Student: The target is the plasmid stabilization protein from Bacillales, possibly just one domain of it, and the binder is an antibody Fv, with each chain numbered straight through from its first residue.

Target sequence: MKSDRYKVLWTTYARVALARMKKYKVDPMNVFRRSNSVLADDPKYKADGVSDFPGFEFNGYYWVLIGNIIIIYRIDEELHEVHVDACYFANTGMSHYVFWGIDPDEE

Starting binder, heavy and light chains: VH: EVQLVESGGGLVKPGGSLRLSCAASGFTISDYDMHWVRQAPGKGLEWVSSINGLTGRTYYADSVKGRFTISRDNSGNSLFLQMNSLRVEDTAVYYCARASGGYDDDDAPFNIDNWGQGTLVTVSS VL: QSVLTQTPSASGTPGQRVTISCSGSRSIFGNMLVYWFQQFPGAAPQLLIYRGKYRASGVPARFSGSKSDTSASLAISGLRSEDEAHYYCAAFNFILMYWVFGGGTKVTVL

Computed backbone of the complex, before any changes:
Amino acid sequence: MKSDRYKVLWTTYARVALARMKKYKVDPMNVFRRSNSVLADDPKYKADGVSDFPGFEFNGYYWVLIGNIIIIYRIDEELHEVHVDACYFANTGMSHYVFWGIDPDEE
Amino acid sequence: EVQLVESGGGLVKPGGSLRLSCAASGFTISDYDMHWVRQAPGKGLEWVSSINGLTGRTYYADSVKGRFTISRDNSGNSLFLQMNSLRVEDTAVYYCARASGGYDDDDAPFNIDNWGQGTLVTVSS
Amino acid sequence: QSVLTQTPSASGTPGQRVTISCSGSRSIFGNMLVYWFQQFPGAAPQLLIYRGKYRASGVPARFSGSKSDTSASLAISGLRSEDEAHYYCAAFNFILMYWVFGGGTKVTVL
């Protein structure tokens, strides 16, 4: 038995954000399942980075790419849980929309 | 089979202009982010310019901003780099490159998965 | 200034393990996607490693990548004569849309 699996929990905010990705030809359910599978196993190693941008609400969070979706998460080691608190569509050159929380389609 | 073929390089005097072309085949160019990357003789790689496939927004290295313009012709499936006010330091082989992660795939996006063979630009008096 | 620093050369004999290092700031390795490219003389670069540790399609398992908060490494196990090339680390900022390339490491097979 190799699994030291984390419980992956999504905020309502993150689930709603993911559902809105349908407009980018993204299958939200596929991303949800893939994210849960990836993050349940060694979520610190799976990270592509730790955010550190001026004014970004989720600084200090881990992030990982699942397809074109940026999954923003924190790890609670005491509870053995991963908390997905946000996700964004990774549209290159749209940094203001990704890290200041502006939906690129609200204009 | 994905292919990228650059053309339009050559010898030009400082202050001159050239237009580079990159003919794409095996994929639809507007579905992908595209990059121009250059390499001066005997030197390393340097990013020049990019165009976002989804939005068409364009991006430039500070060293070329205001002088170079990236564009594409979707009907001709081609990428271009218009280079104006050329300088000796612009001498390089110019590569056209495609980023992975068209919107039909869950695999890793943003990877440069295809390069052209390059076209040489020489800026010399 | 965003800079990736590589050792300029490395060498080994066939069958040896060669490790190439790439160093940079925490802002690069924490906020950007990290890559390795292989370039043979007279040819375009080719992708070897993406996101610091994943092999591109068709890349042999003897190539492996790793990264930390300030550095990345490429290891070539079982060195072969056909591995003689330049190797570039790179980082891509997908948020701001730009690439940073290291200066390259020439690997020589003795």
């Amino acid at each position: 038995m190799k699994s030291d699996r984390y419980k992956v929990l999504w905020t309502t905010y993150a689930r709603v954000a993911l559902a809105r990705m349908k407009k980018y030809k993204v299958d939200p359910m596929n991303v949800f399942r893939r994210s849960n599978s990836v993050l349940a196993d060694d979520p610190k190693y799976k990270a592509d980075g730790v955010s550190d941008f001026p004014g970004f609400e989720f600084n200090g969070y881990y992030w990982v790419l699942i397809g074109n979706i940026i999954i923003i998460y924190r790890i609670d080691e005491e509870l053995h849980e991963v908390h997905v608190d946000a996700c964004y569509f990774a549209n290159t050159g749209m940094s203001h929309y990704v890290f200041w929380g502006i939906d690129p389609d609200e204009e | 089979e994905v292919q990228l073929v650059e053309s339009g390089g050559g010898l030009v005097k400082p202050g001159g202009s050239l237009r580079l072309s990159c003919a794409a085949s095996g994929f639809t160019i507007s579905d992908y982010d595209m990059h121009w990357v250059r390499q001066a003789p005997g030197k390393g790689l340097e990013w020049v310019s990019s165009i976002n496939g989804l939005t068409g927004r364009t991006y430039y290295a500070d060293s070329v901003k205001g002088r170079f313009t990236i564009s594409r012709d979707n009907s001709g499936n081609s990428l271009f780099l218009q280079m104006n006010s050329l300088r000796v330091e612009d001498t390089a082989v110019y590569y056209c490159a495609r980023a992975s992660g068209g919107y039909d795939d869950d695999d890793a996006p943003f990877n440069i998965d295809n390069w052209g063979q390059g076209t040489l630009v020489t800026v010399s008096s | 200034q965003s800079v990736l620093t590589q050792t300029p050369s490395a060498s080994g004999t066939p069958g040896q393990r060669v490790t190439i290092s790439c160093s940079g700031s925490r802002s690069i390795f924490g906020n950007m996607l990290v890559y390795w490219f292989q370039q043979f003389p007279g040819a375009a670069p080719q992708l070897l490693i993406y996101r610091g540790k994943y092999r591109a399609s068709g890349v042999p398992a003897r190539f492996s990548g790793s990264k930390s908060d300030t550095s990345a490494s490429l290891a070539i196990s079982g060195l072969r004569s056909e591995d003689e090339a330049h190797y570039y680390c790179a980082a891509f900022n997908f948020i701001l849309m730009y690439w940073v390339f290291g200066g390259g490491t020439k690997v020589t097979v003795l």

Tutor: The structures and the shifts in binding we discuss are all a structure-prediction model's judgement of each variant; none of them is measured.

Student: The first trial changes two light-chain residues in the starting design: L33→V in CDR-L1 and F94→L in CDR-L3. Weaker or stronger: the binder with this pair?

Tutor: Neither, by prediction, so the starting design stays the best so far. Light-chain L33 lies against target D48, W63 and L65, and V33 keeps only W63. Light-chain F94 covers W63, I70 and A90, and L94 gives up A90. Both new side chains are smaller but still greasy, which probably preserves the core of this contact. New contacts elsewhere, including a salt bridge from heavy-chain D107 to target R34, may offset the losses.

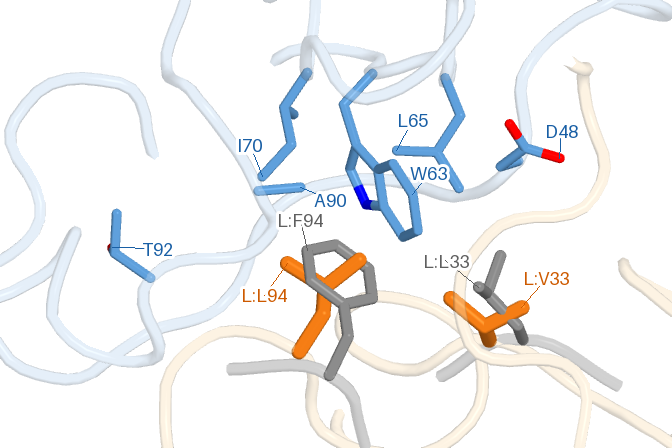
Close-up of light-chain F94→L and L33→V, with old side chains gray, new ones orange and target residues D48, W63, L65, I70, A90 and T92 blue. The close-ups each come from a single predicted structure, whose polar contacts are dashed; the text counts only contacts that most of the models share.

Student: The second trial goes back to the starting design and pairs heavy-chain D33→E in CDR-H1 with light-chain F92→W in CDR-L3. Is this variant a gain or a loss for binding, in your view?

Tutor: Seemingly neither; the prediction is a wash, and neither change is kept. Heavy-chain D33 has no lasting contact with the target, and E33 only grazes target N91. Light-chain residue 92 has no steady contact as F or as W. Glutamate keeps the same negative charge on a slightly longer side chain, so little new chemistry reaches the target.

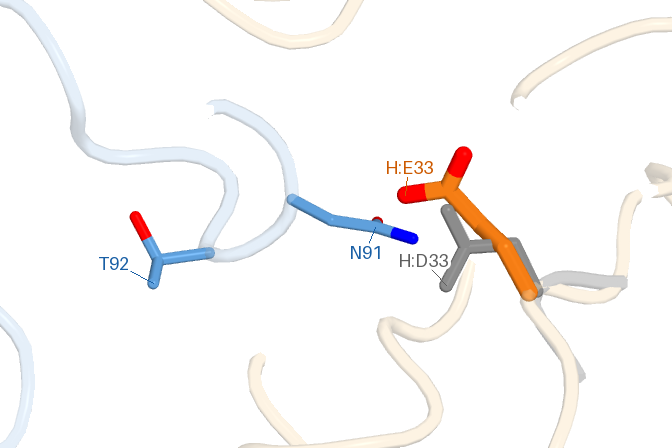
Close-up of heavy-chain D33→E, with target residues N91 and T92.

Student: The third trial brings back light-chain F94→L, this time with light-chain G30→N in CDR-L1. Is the pair a gain-of-affinity substitution?

Tutor: Yes, predicted affinity improves, and N30 and L94 both carry forward. The contacts don't explain why. Residue 30 keeps its backbone hydrogen bonds to target V50 and W63, while L94 still covers W63 and I70 but leaves A90. Light-chain L33 even loses its contact with L65. Since F94→L made no clear difference beside L33→V, the gain can't be assigned to either change alone.

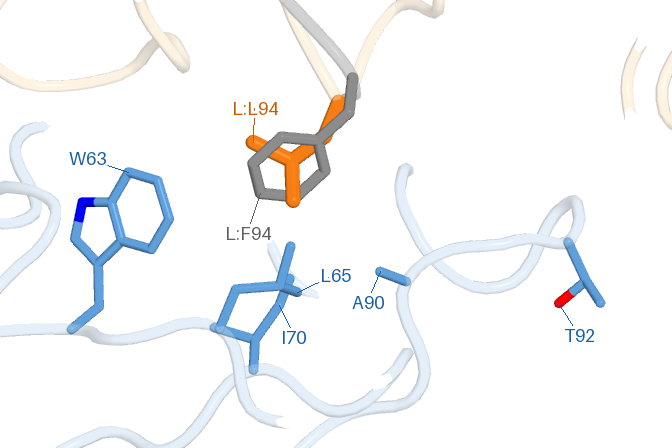
Close-up of light-chain F94→L, with target residues W63, L65, I70, A90 and T92.

Student: On that new best, the fourth trial makes heavy-chain R57→S in CDR-H2 and light-chain L96→M in CDR-L3. Weaker or stronger: the binder with these two changes?

Tutor: Neither, as modelled, so R57 and L96 remain. Heavy-chain R57 lies against target G93, and the much smaller S57 has no steady contact. Light-chain L96 has none to begin with, and M96 only skims H96. The arginine's contact appears to be worth little here, though a small contribution from M96 could be hiding a loss.

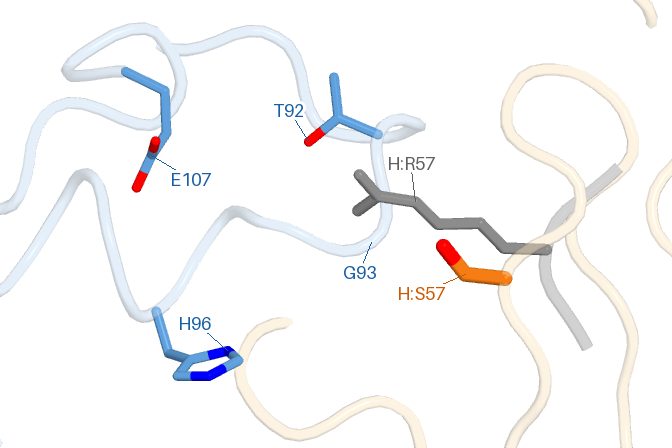
Close-up of heavy-chain R57→S, with target residues T92, G93, H96 and E107.

Student: The fifth trial joins heavy-chain F110→W in CDR-H3 to light-chain K53→N in CDR-L2. Would you call the variant a gain or a loss for binding?

Tutor: Seemingly a loss, and a large one in the prediction, so both changes are dropped. W110 holds the same neighbors as F110: target L65, A90 and N91. The visible damage is at light-chain K53, whose side chain hydrogen-bonds to the backbone of Y45 and rests along that residue. N53 is left with a glancing contact, probably because it is shorter. The larger tryptophan could still share the blame.

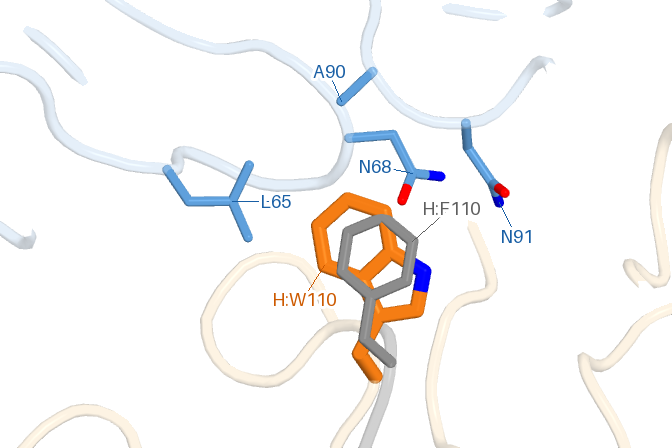
Close-up of heavy-chain F110→W, with target residues L65, N68, A90 and N91.

Student: The sixth trial has two heavy-chain changes, D33→N in CDR-H1 and T55→D in CDR-H2. Do they improve affinity?

Tutor: Yes, affinity is predicted to improve, and N33 and D55 join the best design so far. Where D33 only grazes target N91, N33 forms a hydrogen bond with it. That may suit the spot because asparagine is polar without carrying a charge. T55 sits against T92, while D55 touches T92 and G93 lightly. Light-chain I95 also settles against S95. The two changes arrive together, so neither can claim the gain.

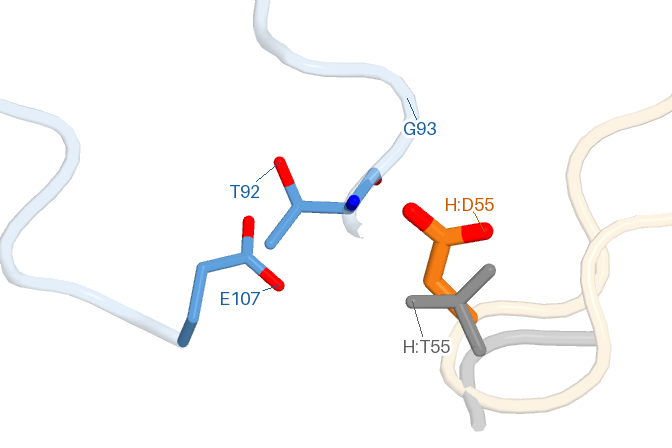
Close-up of heavy-chain T55→D, with target residues T92, G93 and E107.

Student: The seventh trial changes the light chain at R51→V in CDR-L2 and M97→Y in CDR-L3. Weaker or stronger: the binder with both?

Tutor: Weaker, and far weaker by prediction, so R51 and M97 stay. Light-chain R51 makes a salt bridge with target D48, hydrogen-bonds to the backbone of L65 and lies against L65. V51 merely brushes D48. Valine has no charge to answer the aspartate, which likely hurts. Residue 97 has only faint contacts either way, near A90 and N91 as M and near G93 as Y.

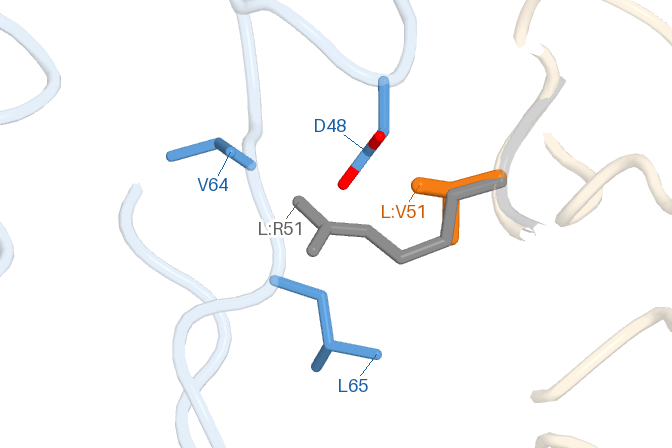
Close-up of light-chain R51→V, with target residues D48, V64 and L65.

Student: The eighth trial tries light-chain R51→H, together with light-chain I95→T in CDR-L3. Gain or loss, in your view?

Tutor: Seemingly a loss in the prediction, and neither change is adopted. H51 still rests against target L65 but has neither the salt bridge to D48 nor the hydrogen bond to L65's backbone. T95 stays beside F53, S95 and F99 and loses H96. Heavy-chain D106 picks up hydrogen bonds to target N30 and R34, which evidently don't compensate in the model. The missing salt bridge is a likely cause, but the smaller, more polar threonine may matter too.

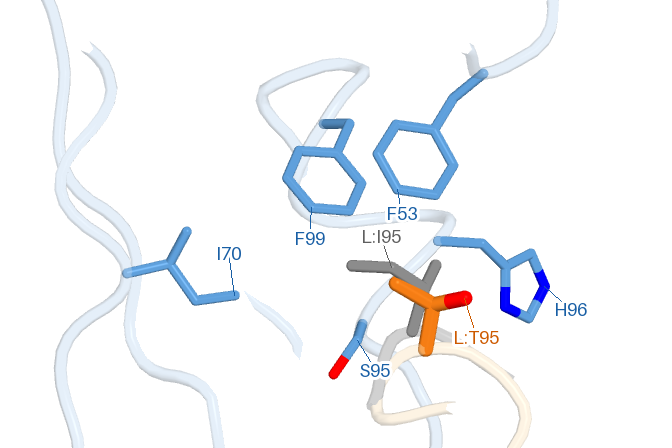
Close-up of light-chain I95→T, with target residues F53, I70, S95, H96 and F99.

Student: The ninth trial combines heavy-chain G102→A in CDR-H3 with light-chain N31→V in CDR-L1. Is that a gain in affinity?

Tutor: No, predicted affinity is about unchanged, and the best design so far keeps G102 and N31. Residue 102 uses its backbone to hydrogen-bond with target N68, and A102 adds a similar bond to N91. Light-chain N31 hydrogen-bonds to the backbone of D52 and lies against F53; V31 keeps only F53. The greasy contact with F53 may be enough at this position, or gains in the heavy chain may cover the lost bond.

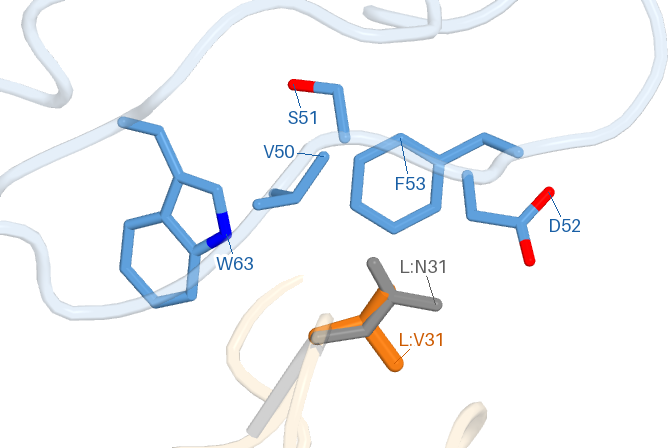
Close-up of light-chain N31→V, with target residues V50, S51, D52, F53 and W63.

Student: The tenth trial changes heavy-chain D55→T, restoring the starting residue, and light-chain I95→P. Weaker or stronger: this binder?

Tutor: Weaker, the model predicts, so D55 and I95 are retained. T55 returns to target T92 and no longer touches G93. Light-chain I95 nestles among F53, S95, H96 and F99, whereas P95 keeps F53, adds W100 and loses the other three. Light-chain L94 also comes away from W63. Proline's rigid ring may disturb this loop, but the pairing leaves the share of each change open.

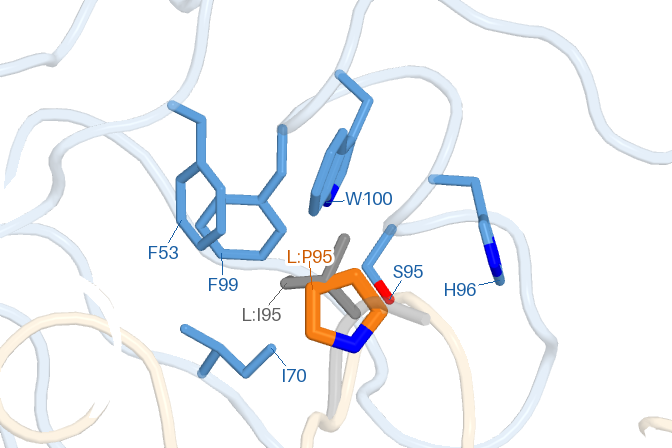
Close-up of light-chain I95→P, with target residues F53, I70, S95, H96, F99 and W100.

Student: The eleventh trial pairs heavy-chain G101→N in CDR-H3 with light-chain M97→R in CDR-L3. Is the variant a gain or a loss for binding?

Tutor: Seemingly a gain, by prediction, and N101 and R97 are carried forward. M97 only skims target A90 and N91. R97 hydrogen-bonds to N91 and to the backbones of A90 and T92, and lies along N91 and T92. A long, polar, charged side chain plausibly suits this exposed backbone. N101 adds a hydrogen bond from its own backbone to N68, and heavy-chain Y103 gains contacts with Y24 and K25. The credit remains shared.

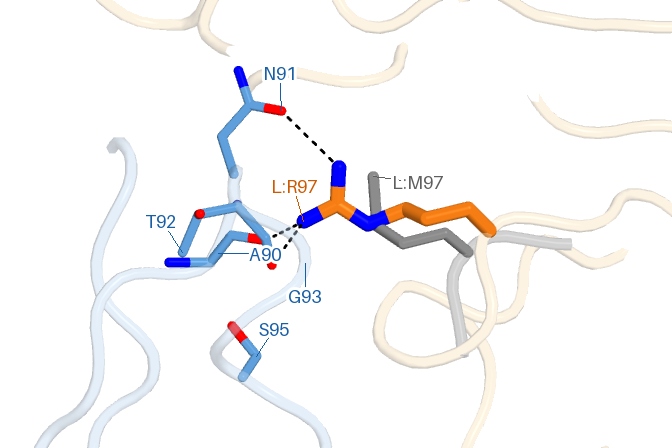
Close-up of light-chain M97→R, with target residues A90, N91, T92, G93 and S95.

Student: The twelfth trial puts tyrosine at two sites: heavy-chain R57→Y and light-chain F29→Y in CDR-L1. Does affinity improve?

Tutor: No, affinity is predicted to hold about level, and R57 and F29 stay. Y57 keeps R57's contact with target G93 and adds M94. Light-chain residue 29 touches D48 and G49 lightly in both forms. Together with the S57 result, this suggests that position 57 tolerates very different side chains.

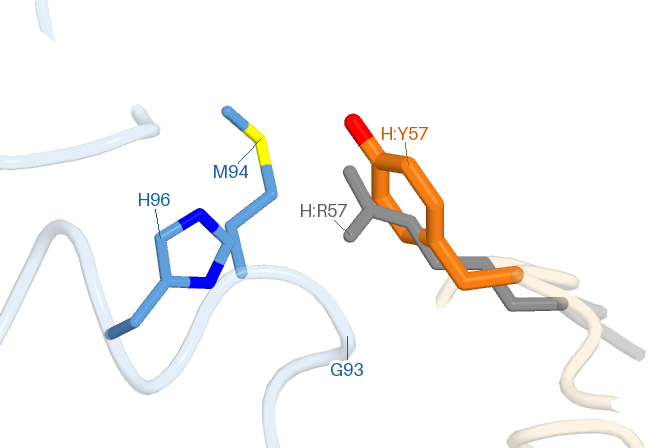
Close-up of heavy-chain R57→Y, with target residues G93, M94 and H96.

Student: The thirteenth trial makes heavy-chain N101→H and light-chain K53→A. Weaker or stronger: the binder with this pair?

Tutor: Weaker, in the prediction, so N101 and K53 remain. Residue 101 still hydrogen-bonds to target N68 through its backbone, so that contact survives the change. A53 has no steady contact, losing both the bond to Y45's backbone and the contact along Y45. Alanine is too short and nonpolar to replace lysine there, which is the likelier cause, though H101 isn't cleared.

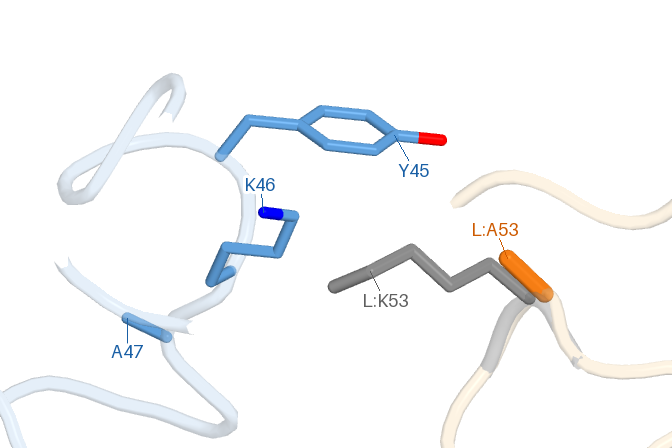
Close-up of light-chain K53→A, with target residues Y45, K46 and A47.

Student: The fourteenth trial changes two CDR-H3 residues in the heavy chain, Y103→H and P109→L. Gain or loss?

Tutor: Seemingly a loss, as computed, and both changes are rejected. Y103 hydrogen-bonds to the backbone of target Y24 and lies against K25 and N68; H103 has no steady contact. P109 sits against L65, G67 and N68, while L109 keeps only a backbone hydrogen bond to N68. N101's bond to N68 disappears as well. Losing tyrosine's broad aromatic contact probably contributes, but the two changes can't be separated.

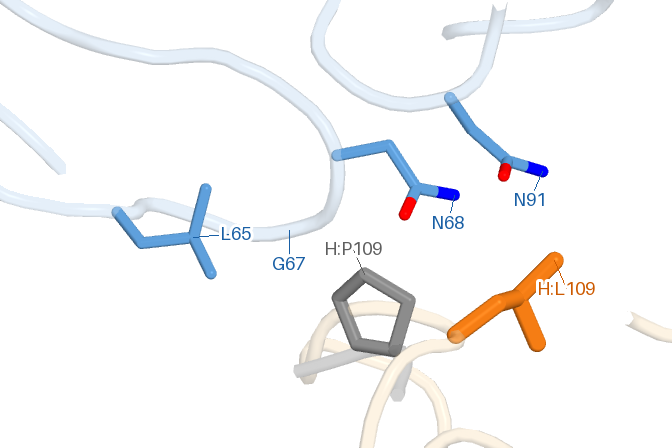
Close-up of heavy-chain P109→L, with target residues L65, G67, N68 and N91.

Student: The fifteenth trial pairs heavy-chain D55→L with light-chain N31→D. Is this one a gain-of-affinity substitution?

Tutor: No, it reduces predicted affinity by a large amount, so D55 and N31 stay. Heavy-chain D55 now hydrogen-bonds to the backbone of target G93; L55 can't, and leans on T92 instead. Light-chain D31 leaves F53 and bonds to the backbone of D52, but that places two negative charges close together. Their repulsion is a plausible reason, alongside the bond lost at position 55.

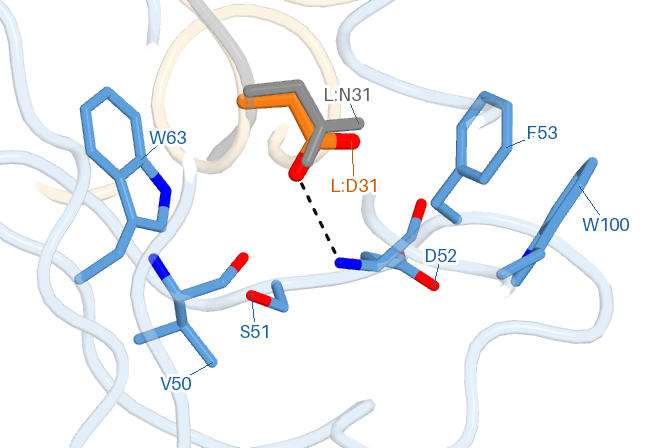
Close-up of light-chain N31→D, with target residues V50, S51, D52, F53, W63 and W100.

Student: The sixteenth trial returns to light-chain R51→H, now with light-chain N93→L in CDR-L3. Weaker or stronger?

Tutor: Weaker, and by a wide margin in the prediction, so neither change is kept. H51 again holds target L65 while losing the salt bridge to D48 and the bond to L65's backbone. Residue 93 has no steady contact before or after. That points to the lost arginine as the likelier cause, although an indirect effect of L93 is possible.

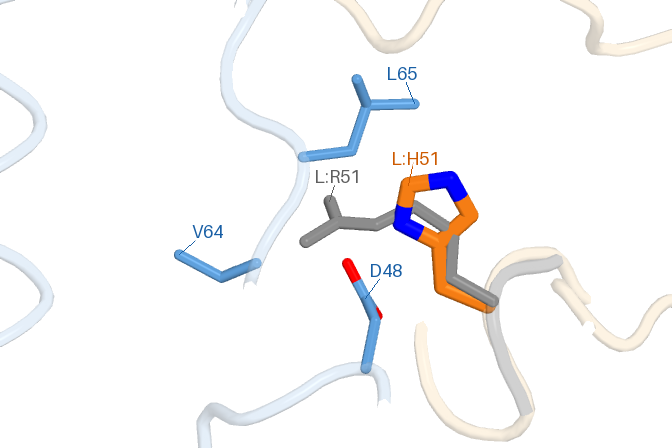
Close-up of light-chain R51→H, with target residues D48, V64 and L65.

Student: Which design is the overall best?

Tutor: The one from the eleventh trial, predicted to bind far better than the start. It carries heavy-chain N33, D55 and N101 and light-chain N30, L94 and R97.

Final binder, heavy and light chains: VH: EVQLVESGGGLVKPGGSLRLSCAASGFTISDYNMHWVRQAPGKGLEWVSSINGLDGRTYYADSVKGRFTISRDNSGNSLFLQMNSLRVEDTAVYYCARASNGYDDDDAPFNIDNWGQGTLVTVSS VL: QSVLTQTPSASGTPGQRVTISCSGSRSIFNNMLVYWFQQFPGAAPQLLIYRGKYRASGVPARFSGSKSDTSASLAISGLRSEDEAHYYCAAFNLILRYWVFGGGTKVTVL

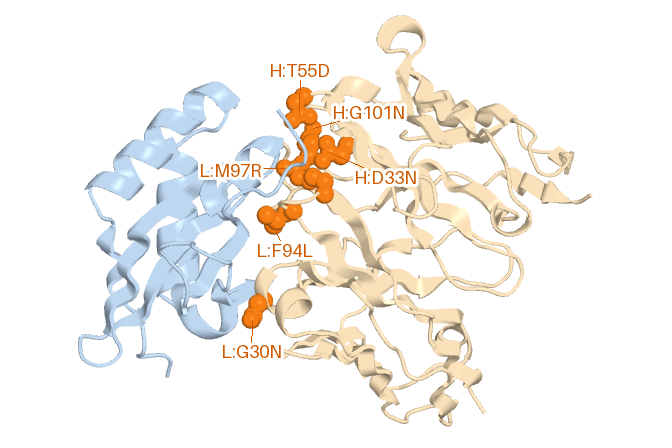
The whole final complex, with the target pale blue, the binder pale orange and the side chains that differ from the start shown as orange spheres.

Student: So what does this target want from a binder?

Tutor: The predictions favor a long, positive side chain at light-chain 51, where arginine reaches target D48 and L65. All three trials that replace it come out weaker, each alongside another change. They also favor lysine at light-chain 53, beside Y45; asparagine and alanine both appear in weaker pairs.

Around target W63, L65, I70 and A90, greasy side chains suit light-chain 33 and 94 and heavy-chain 110. Leucine serves well at 94, and tryptophan at 110 is a doubtful swap. Light-chain 95 seems to want isoleucine's bulk against S95, H96 and F99, since threonine and proline both come in weaker pairs.

Along target N91 to G93, polar groups look useful: asparagine at heavy-chain 33, aspartate at heavy-chain 55 and arginine at light-chain 97. Tyrosine at heavy-chain 103 and proline at 109 look worth keeping near K25 and N68, while heavy-chain 57 is forgiving.

What to avoid is losing the positive charge facing D48, shortening the lysine at Y45, or placing a negative charge beside D52. Most of these changes were tried in pairs, so each lesson is a lead to test singly.